Biochemist: The target is an IS1 family transposase from Bacteroidota, possibly just one domain of it: MVKIAPLCIINGATQNCNYCYASTIIKNGLTLNGSQRYKCKVCKRRFVGNYKNRAYFPGTKENVIALNKEGCSVRSISRLLRICCNTVQKKILSLAKAACKPFISFNKSYEVDELCTFVGTKAKRVWIAYAYCRETKSVVDFVIGNRSKMTLQPMIDKLLSATPKIIYTDKHQTYATLIPADTHSTKYRGTNHIERKNLTLRTHLKRLSRRTICFSRSTAMLHACLMIYFFG

The starting binder is a nanobody: EVQLQASGGGLVQPGGSLRLSCAASGIEFPIAYMSWYRQAPGKQREVVATIKKYGGTQYQDSVEGRFTISRDMAKNTVYLQMNSLKPEDTAVYFCNAEANAIQNPLYWGQGTQVTVSS

Predicted starting complex, target first:
Amino acid sequence: MVKIAPLCIINGATQNCNYCYASTIIKNGLTLNGSQRYKCKVCKRRFVGNYKNRAYFPGTKENVIALNKEGCSVRSISRLLRICCNTVQKKILSLAKAACKPFISFNKSYEVDELCTFVGTKAKRVWIAYAYCRETKSVVDFVIGNRSKMTLQPMIDKLLSATPKIIYTDKHQTYATLIPADTHSTKYRGTNHIERKNLTLRTHLKRLSRRTICFSRSTAMLHACLMIYFFG
Amino acid sequence: EVQLQASGGGLVQPGGSLRLSCAASGIEFPIAYMSWYRQAPGKQREVVATIKKYGGTQYQDSVEGRFTISRDMAKNTVYLQMNSLKPEDTAVYFCNAEANAIQNPLYWGQGTQVTVSS
């Protein structure tokens, strides 16, 4: 079982004052929902534990990446790190912008496949297509949309421009129109790595797509989560 | 509106040099990659060189050691220094930019002709 630090990113850190950051605080009763109140002995202010300060701890970035790779939802990450959902979303978007795809290496073999998920509601289907390099054993690109030529063509063209040895896909007719026959196979040789990747990815996407009050922007968040998941 | 302006092509003798440049304008999102592609008559467009936002580069085997890709981040401009040119390098050269945004859109410039002939 992968162990992720459930609390403070700084080892041994305790609650500090939300206002002056002094460690000299005392317990000052509980809120109605059982949250611990504190009083700072330095500045004399009272507060409930401050999740904003946890967002700035060293290691928060790494923990958000690790939890995202395990398929944890924004809500779960918020609970585990004690950082509000809006801050988690902002960090995910920022980390995704910093993530870099690997190069599409020349003369390699690729597997391309798709999976379906939902964005917003169960009626709002989206498809994720991704390319797996057999030699490097890693995903190199993905697109979100539908199964159309328009959605798939940019990714497929990038693979083809690197003179691949072969591109494996299922028998979906769109791939036959996009990939020259001498570079295309619907018959996998050896183990089908992308089928195993799809099963894991579907499980993690279910966790990432769990309902939140912020679900209305889930296509952009889905893209950001996938950038971190594959390339973070 | 996004525009990519490639220039610097021309006619050179084998062994000669050219420097291509491509400036990108109208792009509202950070550019993750800039690349040079080429397409010879009757052949598929192929990537020649790619440079990442933070300086990593990759070259096609046939040009490695002869071509150098570089980037001016402030001007959103990519360059291709082509040395030791061979007749096999004759093609229309295109620049391309990939933005780091939803669907990672690709933007293409118009090509510039490079001809290597005695």
């Amino acid at each position: 079982m992968v162990k992720i630090a459930p609390l403070c990113i700084i080892n041994g850190a305790t609650q500090n004052c939300n206002y002056c950051y002094a460690s000299t605080i005392i317990k000052n009763g509980l809120t109605l929902n059982g949250s611990q109140r504190y009083k700072c002995k330095v500045c004399k202010r009272r507060f409930v534990g401050n999740y904003k300060n946890r967002a700035y701890f060293p290691g928060t970035k790494e923990n958000v990446i690790a939890l995202n790779k395990e398929g944890c939802s924004v809500r779960s990450i918020s609970r585990l790190l004690r950082i509000c959902c809006n801050t988690v979303q902002k960090k995910i978007l920022s980390l995704a912008k910093a993530a870099c795809k690997p190069f599409i290496s020349f003369n390699k073999s690729y597997e391309v496949d798709e999976l379906c998920t939902f964005v917003g509601t169960k009626a709002k289907r989206v498809w994720i297509a991704y390319a797996y390099c057999r030699e490097t054993k890693s995903v190199v690109d993905f697109v979100i949309g539908n199964r159309s030529k328009m959605t798939l063509q940019p990714m497929i063209d990038k693979l083809l421009s690197a003179t691949p040895k072969i591109i494996y896909t299922d028998k979906h007719q769109t791939y036959a129109t996009l990939i020259p026959a001498d570079t295309h196979s619907t018959k996998y040789r050896g183990t089908n790595h992308i089928e195993r990747k799809n099963l894991t990815l579907r499980t993690h996407l279910k966790r990432l797509s769990r309902r939140t009050i912020c679900f209305s922007r889930s296509t952009a968040m889905l893209h950001a989560c996938l950038m971190i998941y594959f390339f973070g | 509106e996004v525009q990519l302006q490639a220039s610097g092509g021309g006619l050179v003798q084998p062994g000669g040099s050219l420097r291509l440049s491509c400036a990108a304008s109208g792009i509202e999102f950070p550019i993750a990659y800039m690349s040079w592609y080429r397409q010879a008559p009757g052949k598929q467009r192929e990537v020649v060189a790619t440079i990442k936002k933070y300086g990593g580069t990759q070259y096609q085997d046939s040009v490695e050691g002869r071509f150098t890709i570089s980037r001016d981040m402030a001007k959103n401009t990519v360059y291709l220094q082509m040395n030791s040119l061979k007749p096999e390098d004759t093609a229309v050269y295109f620049c391309n930019a990939e933005a780091n945004a939803i669907q990672n859109p690709l933007y293409w410039g118009q090509g510039t002709q490079v001809t290597v002939s005695s």

Where does it sit?

Structural biologist: Across the target's K97 to N107 stretch, a strand carrying D141 and I144, and helical patches around K158 and H223. The binder's CDR2 lies against target F103, its framework meets F106 and S161, and CDR3 reaches K101, K158 and H223. Numbering is sequential along each chain, not by an antibody scheme. Every structure and change in binding here is predicted rather than measured.

Biochemist: Take G56S in CDR2, with E98M and Q103Y in CDR3.

Structural biologist: That variant is far inferior by the score to the starting design, our template, and has no reliable pose. G56 grazed target F103, E98 formed salt bridges with target K101 and K158, and Q103 hydrogen-bonded to the backbone of target I144. Methionine cannot make those salt bridges, but any of the mutations could be responsible.

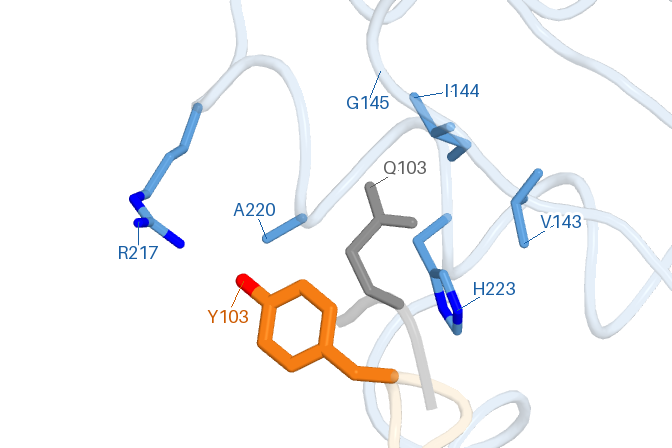
Q103Y near target I144, A220 and H223, with the old side chain gray, the new one orange and target residues blue. Each close-up shows one of several predicted models, with close polar atoms joined by dashes; the text follows the consensus of the predictions, so the two can differ.

Biochemist: What about Y33N in CDR1, with T50Y and Y59V in CDR2?

Structural biologist: Superior by the score, so this becomes the template. N33 keeps the hydrogen bond to target K101's backbone but loses tyrosine's packing. Y50 rests on target F103 as threonine did, and position 59 still only brushes F106. Elsewhere, binder I102 gains packing on target T219 and H223, while Q58 loses its bond to target I104. No single mutation can take the credit.

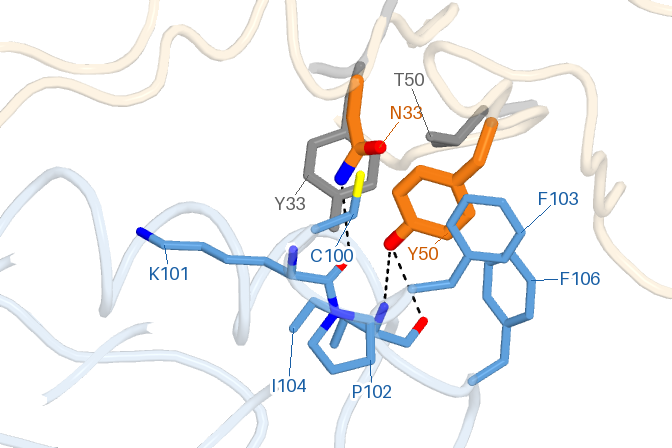
Y33N and T50Y beside target K101 and F103.

Biochemist: And E98Y alone?

Structural biologist: By the score it is far inferior, with no dependable placement. Glutamate pairs with two target lysines, K101 and K158, despite the like charge of D141 nearby. A bulky, neutral tyrosine presumably cannot replace that attraction.

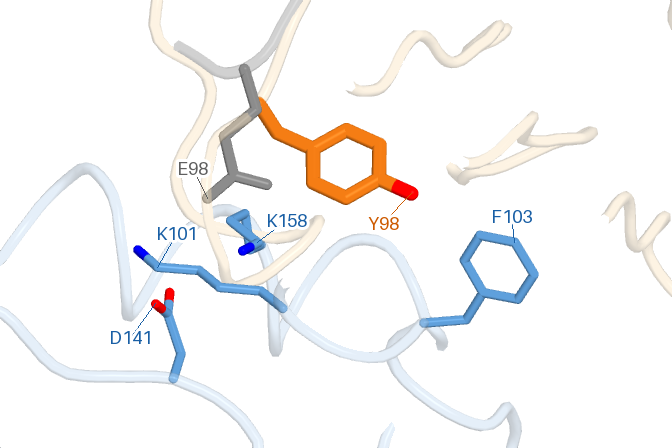
E98Y overlaid on the template's pose, near target K101, D141 and K158.

Biochemist: How does Y50L fare?

Structural biologist: It comes out far inferior by the score, and the pose becomes uncertain. Y50 packed against target F103, but so did threonine, so a ring is not essential. The contacts don't explain why leucine does so poorly.

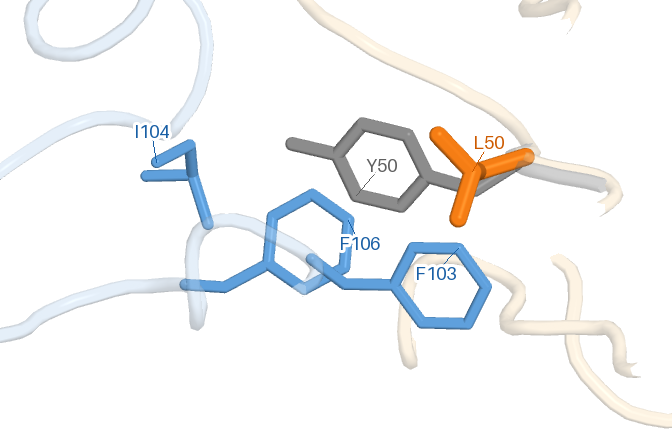
Y50L superimposed on the template's pose, beside target F103, I104 and F106.

Biochemist: What does G56F do?

Structural biologist: It leaves the design far inferior by the score, without a trustworthy pose. Glycine only skimmed target F103. A phenylalanine might seem a natural partner for that ring, but it may be too large for this CDR2 turn.

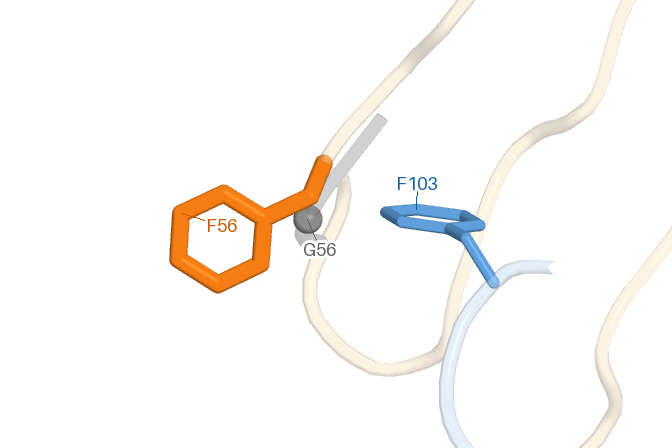
G56F and target F103.

Biochemist: Suppose I51V, T57I and V59W in CDR2 accompany E98Y.

Structural biologist: The result is far inferior by the score, and no placement is convincing. The CDR2 residues had only glancing contact with target F103 or F106. E98Y removes the salt bridges and was damaging alone, so we learn little about the others.

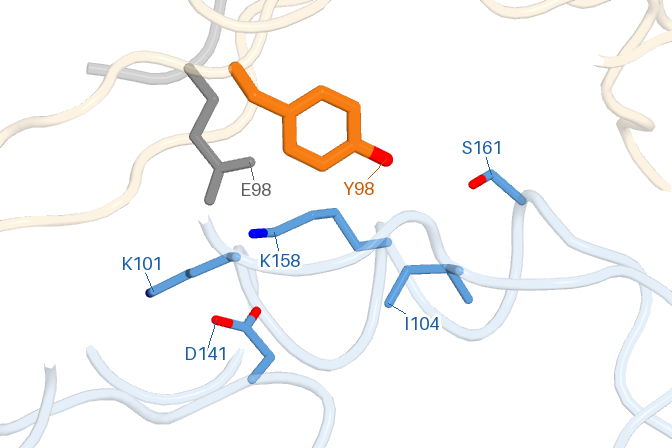
E98Y with target K101, D141 and K158.

Biochemist: What of K52R in CDR2, with E98R and L106F in CDR3?

Structural biologist: Far inferior by the score, with the pose unresolved. K52 lay against target F103, and L106 against target P154 and K158. Arginine at 98 would put a positive charge beside two lysines, a plausible cause, though it isn't isolated.

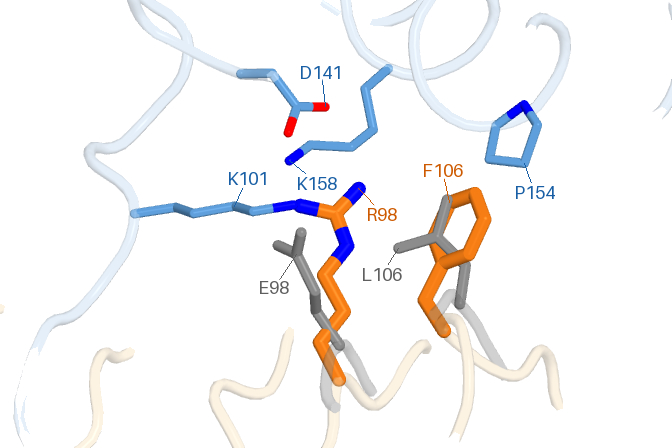
E98R and L106F laid onto the template's pose, near target K101, D141, P154 and K158.

Biochemist: Now T57K, I102A and P105A.

Structural biologist: Together they are far inferior by the score, and the binder cannot be placed with confidence. T57 hardly met target F103, but in CDR3, I102 covered target T219, A220 and H223, and P105 touched P154. Alanines would reduce that packing, and removing proline may loosen the loop.

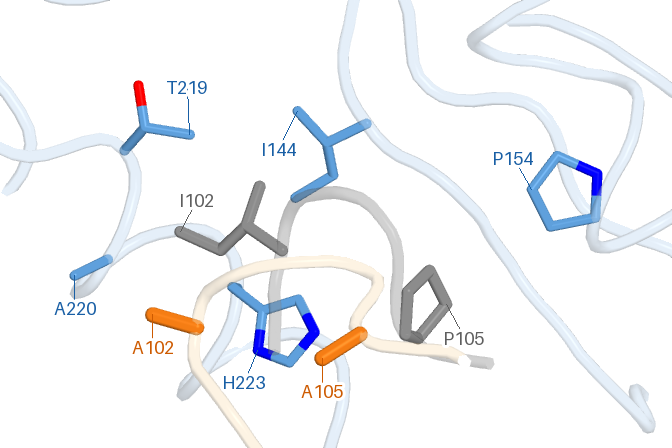
I102A and P105A overlaid on the template's pose, near target P154, T219, A220 and H223.

Biochemist: How about Y50P, I51W and N100D?

Structural biologist: This variant is also far inferior by the score and lacks a credible pose. Y50 packed on target F103, I51 grazed it, and N100 in CDR3 bonded to the backbone of target A96. Aspartate cannot normally donate a side-chain hydrogen bond, and proline or tryptophan could distort the CDR2 strand. These possibilities can't be separated.

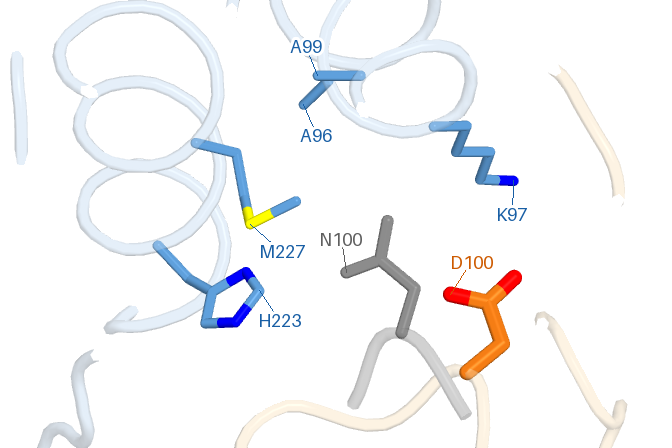
N100D near target A96, K97 and A99.

Biochemist: And I102Y, in CDR3?

Structural biologist: The variant is superior by the score and takes over as template. Tyrosine keeps isoleucine's packing on target T219, A220 and H223 and adds a hydrogen bond to T219, which probably suits this partly polar patch. Other contacts shift too: binder E28 gains a salt bridge with target K97, and K53 bonds to target A99's backbone, while N33 loses its bond to K101.

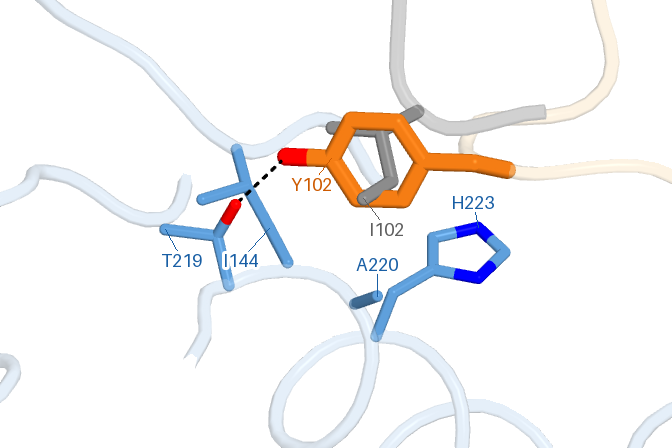
I102Y with target T219, A220 and H223.

Biochemist: Consider T57I, Q58W, Q103L and L106W.

Structural biologist: That set proves far inferior by the score, leaving the pose in doubt. T57 was marginal, but Q58 packed on target F103 and F106, Q103 bonded to target I144's backbone, and L106 leaned on K158. Leucine has no side-chain group for that bond, and the tryptophans may crowd the interface.

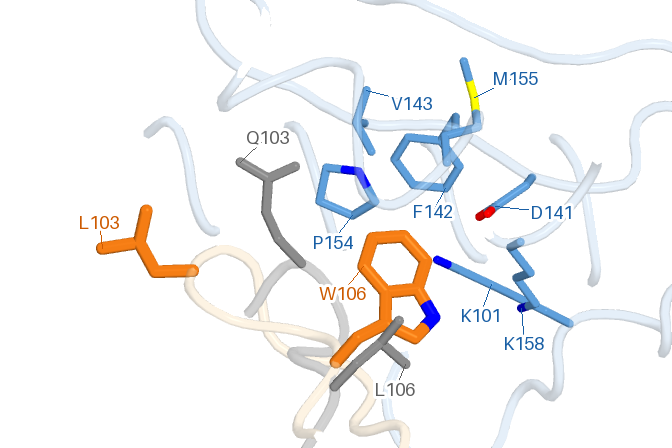
L106W and Q103L near target V143, P154 and K158.

Biochemist: What happens with E28D, Y50T, K52L and G56D?

Structural biologist: We get a new template, superior by the score. D28 in CDR1 keeps the salt bridge to target K97, and the restored T50 still packs on F103. L52 gives up lysine's bond to target K101's backbone and its contact with P102, packing instead on C100 as well as F103. D56 now rests on F103, and binder Q58 regains its bond to I104. Closer packing around F103 may help, as may less positive charge facing a lysine-rich stretch, but the mutations share the credit.

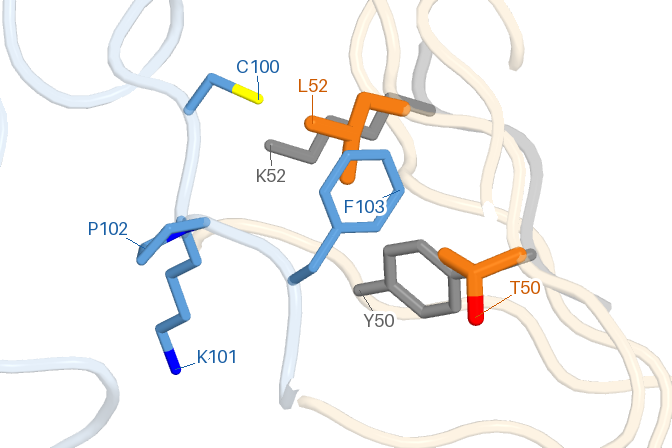
K52L and Y50T beside target C100, K101, P102 and F103.

Biochemist: T57V by itself?

Structural biologist: It is about level by the score, so the template keeps threonine. Both similarly shaped side chains only brush target F103, suggesting the hydroxyl matters little.

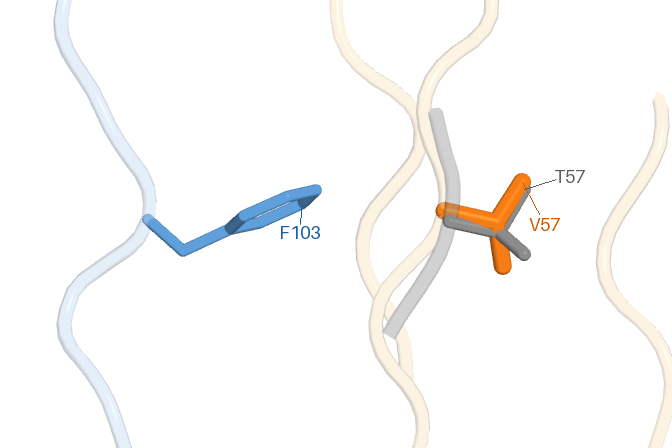
T57V and target F103.

Biochemist: What about I31D, in CDR1?

Structural biologist: It is superior by the score and is carried forward. Isoleucine scarcely reached target K97, whereas aspartate forms a salt bridge with it, alongside binder D28. That charge pairing is the likely reason.

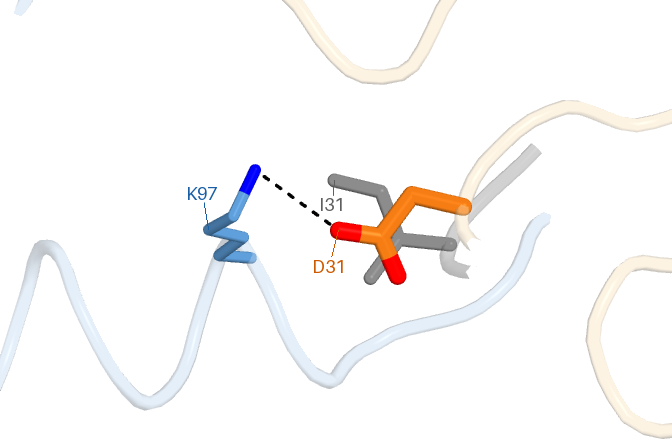
I31D and target K97.

Biochemist: And L106I?

Structural biologist: The score is essentially unchanged, and leucine stays. Either side chain packs against target K158, probably along its hydrocarbon stem. Binder N33 recovers its bond to target K101, while K53 loses one to A99.

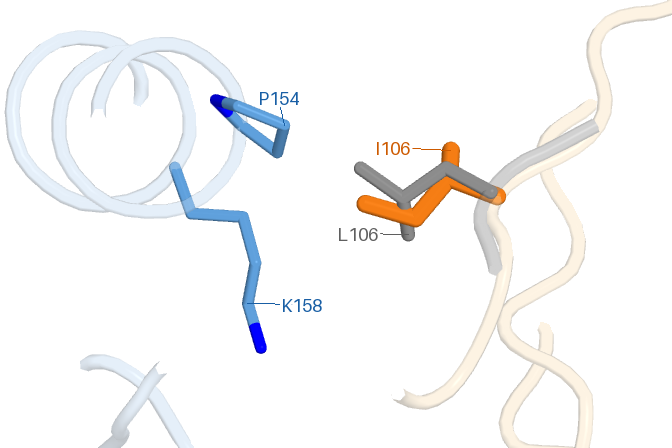
L106I near target P154 and K158.

Biochemist: Take D28A, Q58V, N100E and Q103H.

Structural biologist: By the score, that combination is far inferior, and it yields no reliable pose. D28 paired with target K97, Q58 bonded to I104 and S105, N100 to K97's backbone, and Q103 to I144's backbone. Disturbing so many polar contacts at once may be the problem, but their individual weights are unknown.

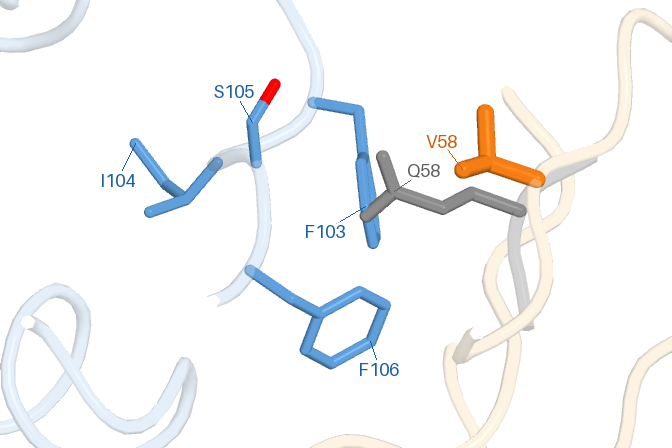
Q58V with target F103, I104, S105 and F106.

Biochemist: What does D28Y do?

Structural biologist: It roughly ties by the score, so the template stands. The salt bridge to target K97 disappears, and tyrosine finds no lasting contact. Perhaps binder D31 is partner enough for that lysine.

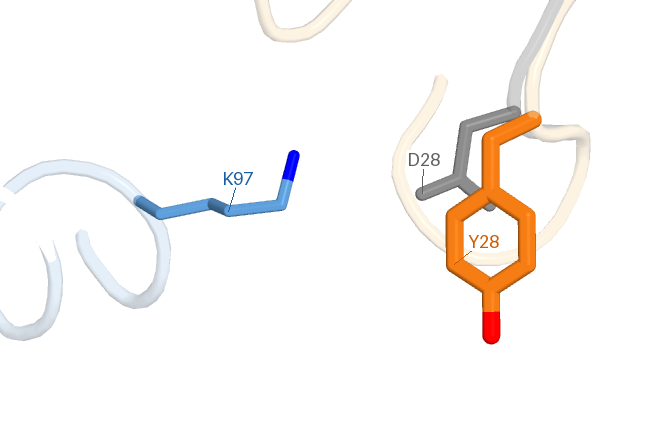
D28Y and target K97.

Biochemist: Which design is best overall?

Structural biologist: The template carrying E28D, I31D, Y33N, K52L, G56D, Y59V and I102Y, with position 50 back to threonine. It is far superior to the start by the score, and its predicted interface is confident. Its sequence is: EVQLQASGGGLVQPGGSLRLSCAASGIDFPDANMSWYRQAPGKQREVVATILKYGDTQVQDSVEGRFTISRDMAKNTVYLQMNSLKPEDTAVYFCNAEANAYQNPLYWGQGTQVTVSS

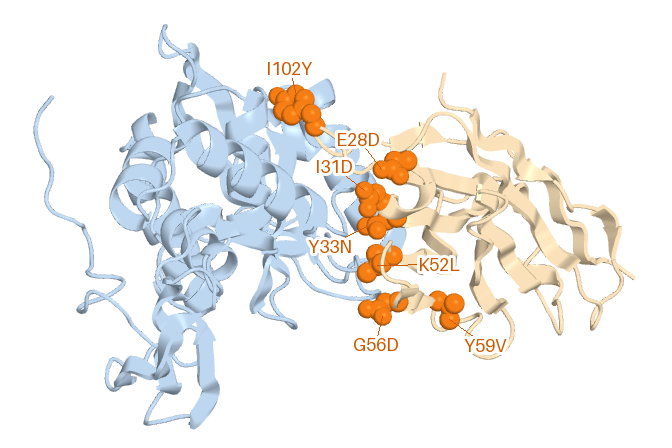
The final complex, with the target pale blue, the binder pale orange and side chains that differ from the start as orange spheres.

Biochemist: So what does this target want from a binder?

Structural biologist: The predictions favor acidic partners for its lysines: binder E98 for K101 and K158, and D31 for K97, with D28 apparently dispensable once D31 is present. They favor tyrosine at 102, combining packing with a hydrogen bond at the target's T219 patch. Around target F103, the best design uses modestly sized T50, L52 and D56, and leucine or isoleucine serves at 106.

It also keeps polar K53, Y54, Q58, N100, Q103 and N104 for hydrogen bonds, many to the target's backbone, and framework Y37, V47 and Q60 against target S161 or F106, though none of these is varied alone. The clearest things to avoid are tyrosine in place of E98, leucine at 50 and phenylalanine at 56, each of which sharply lowers predicted binding on its own.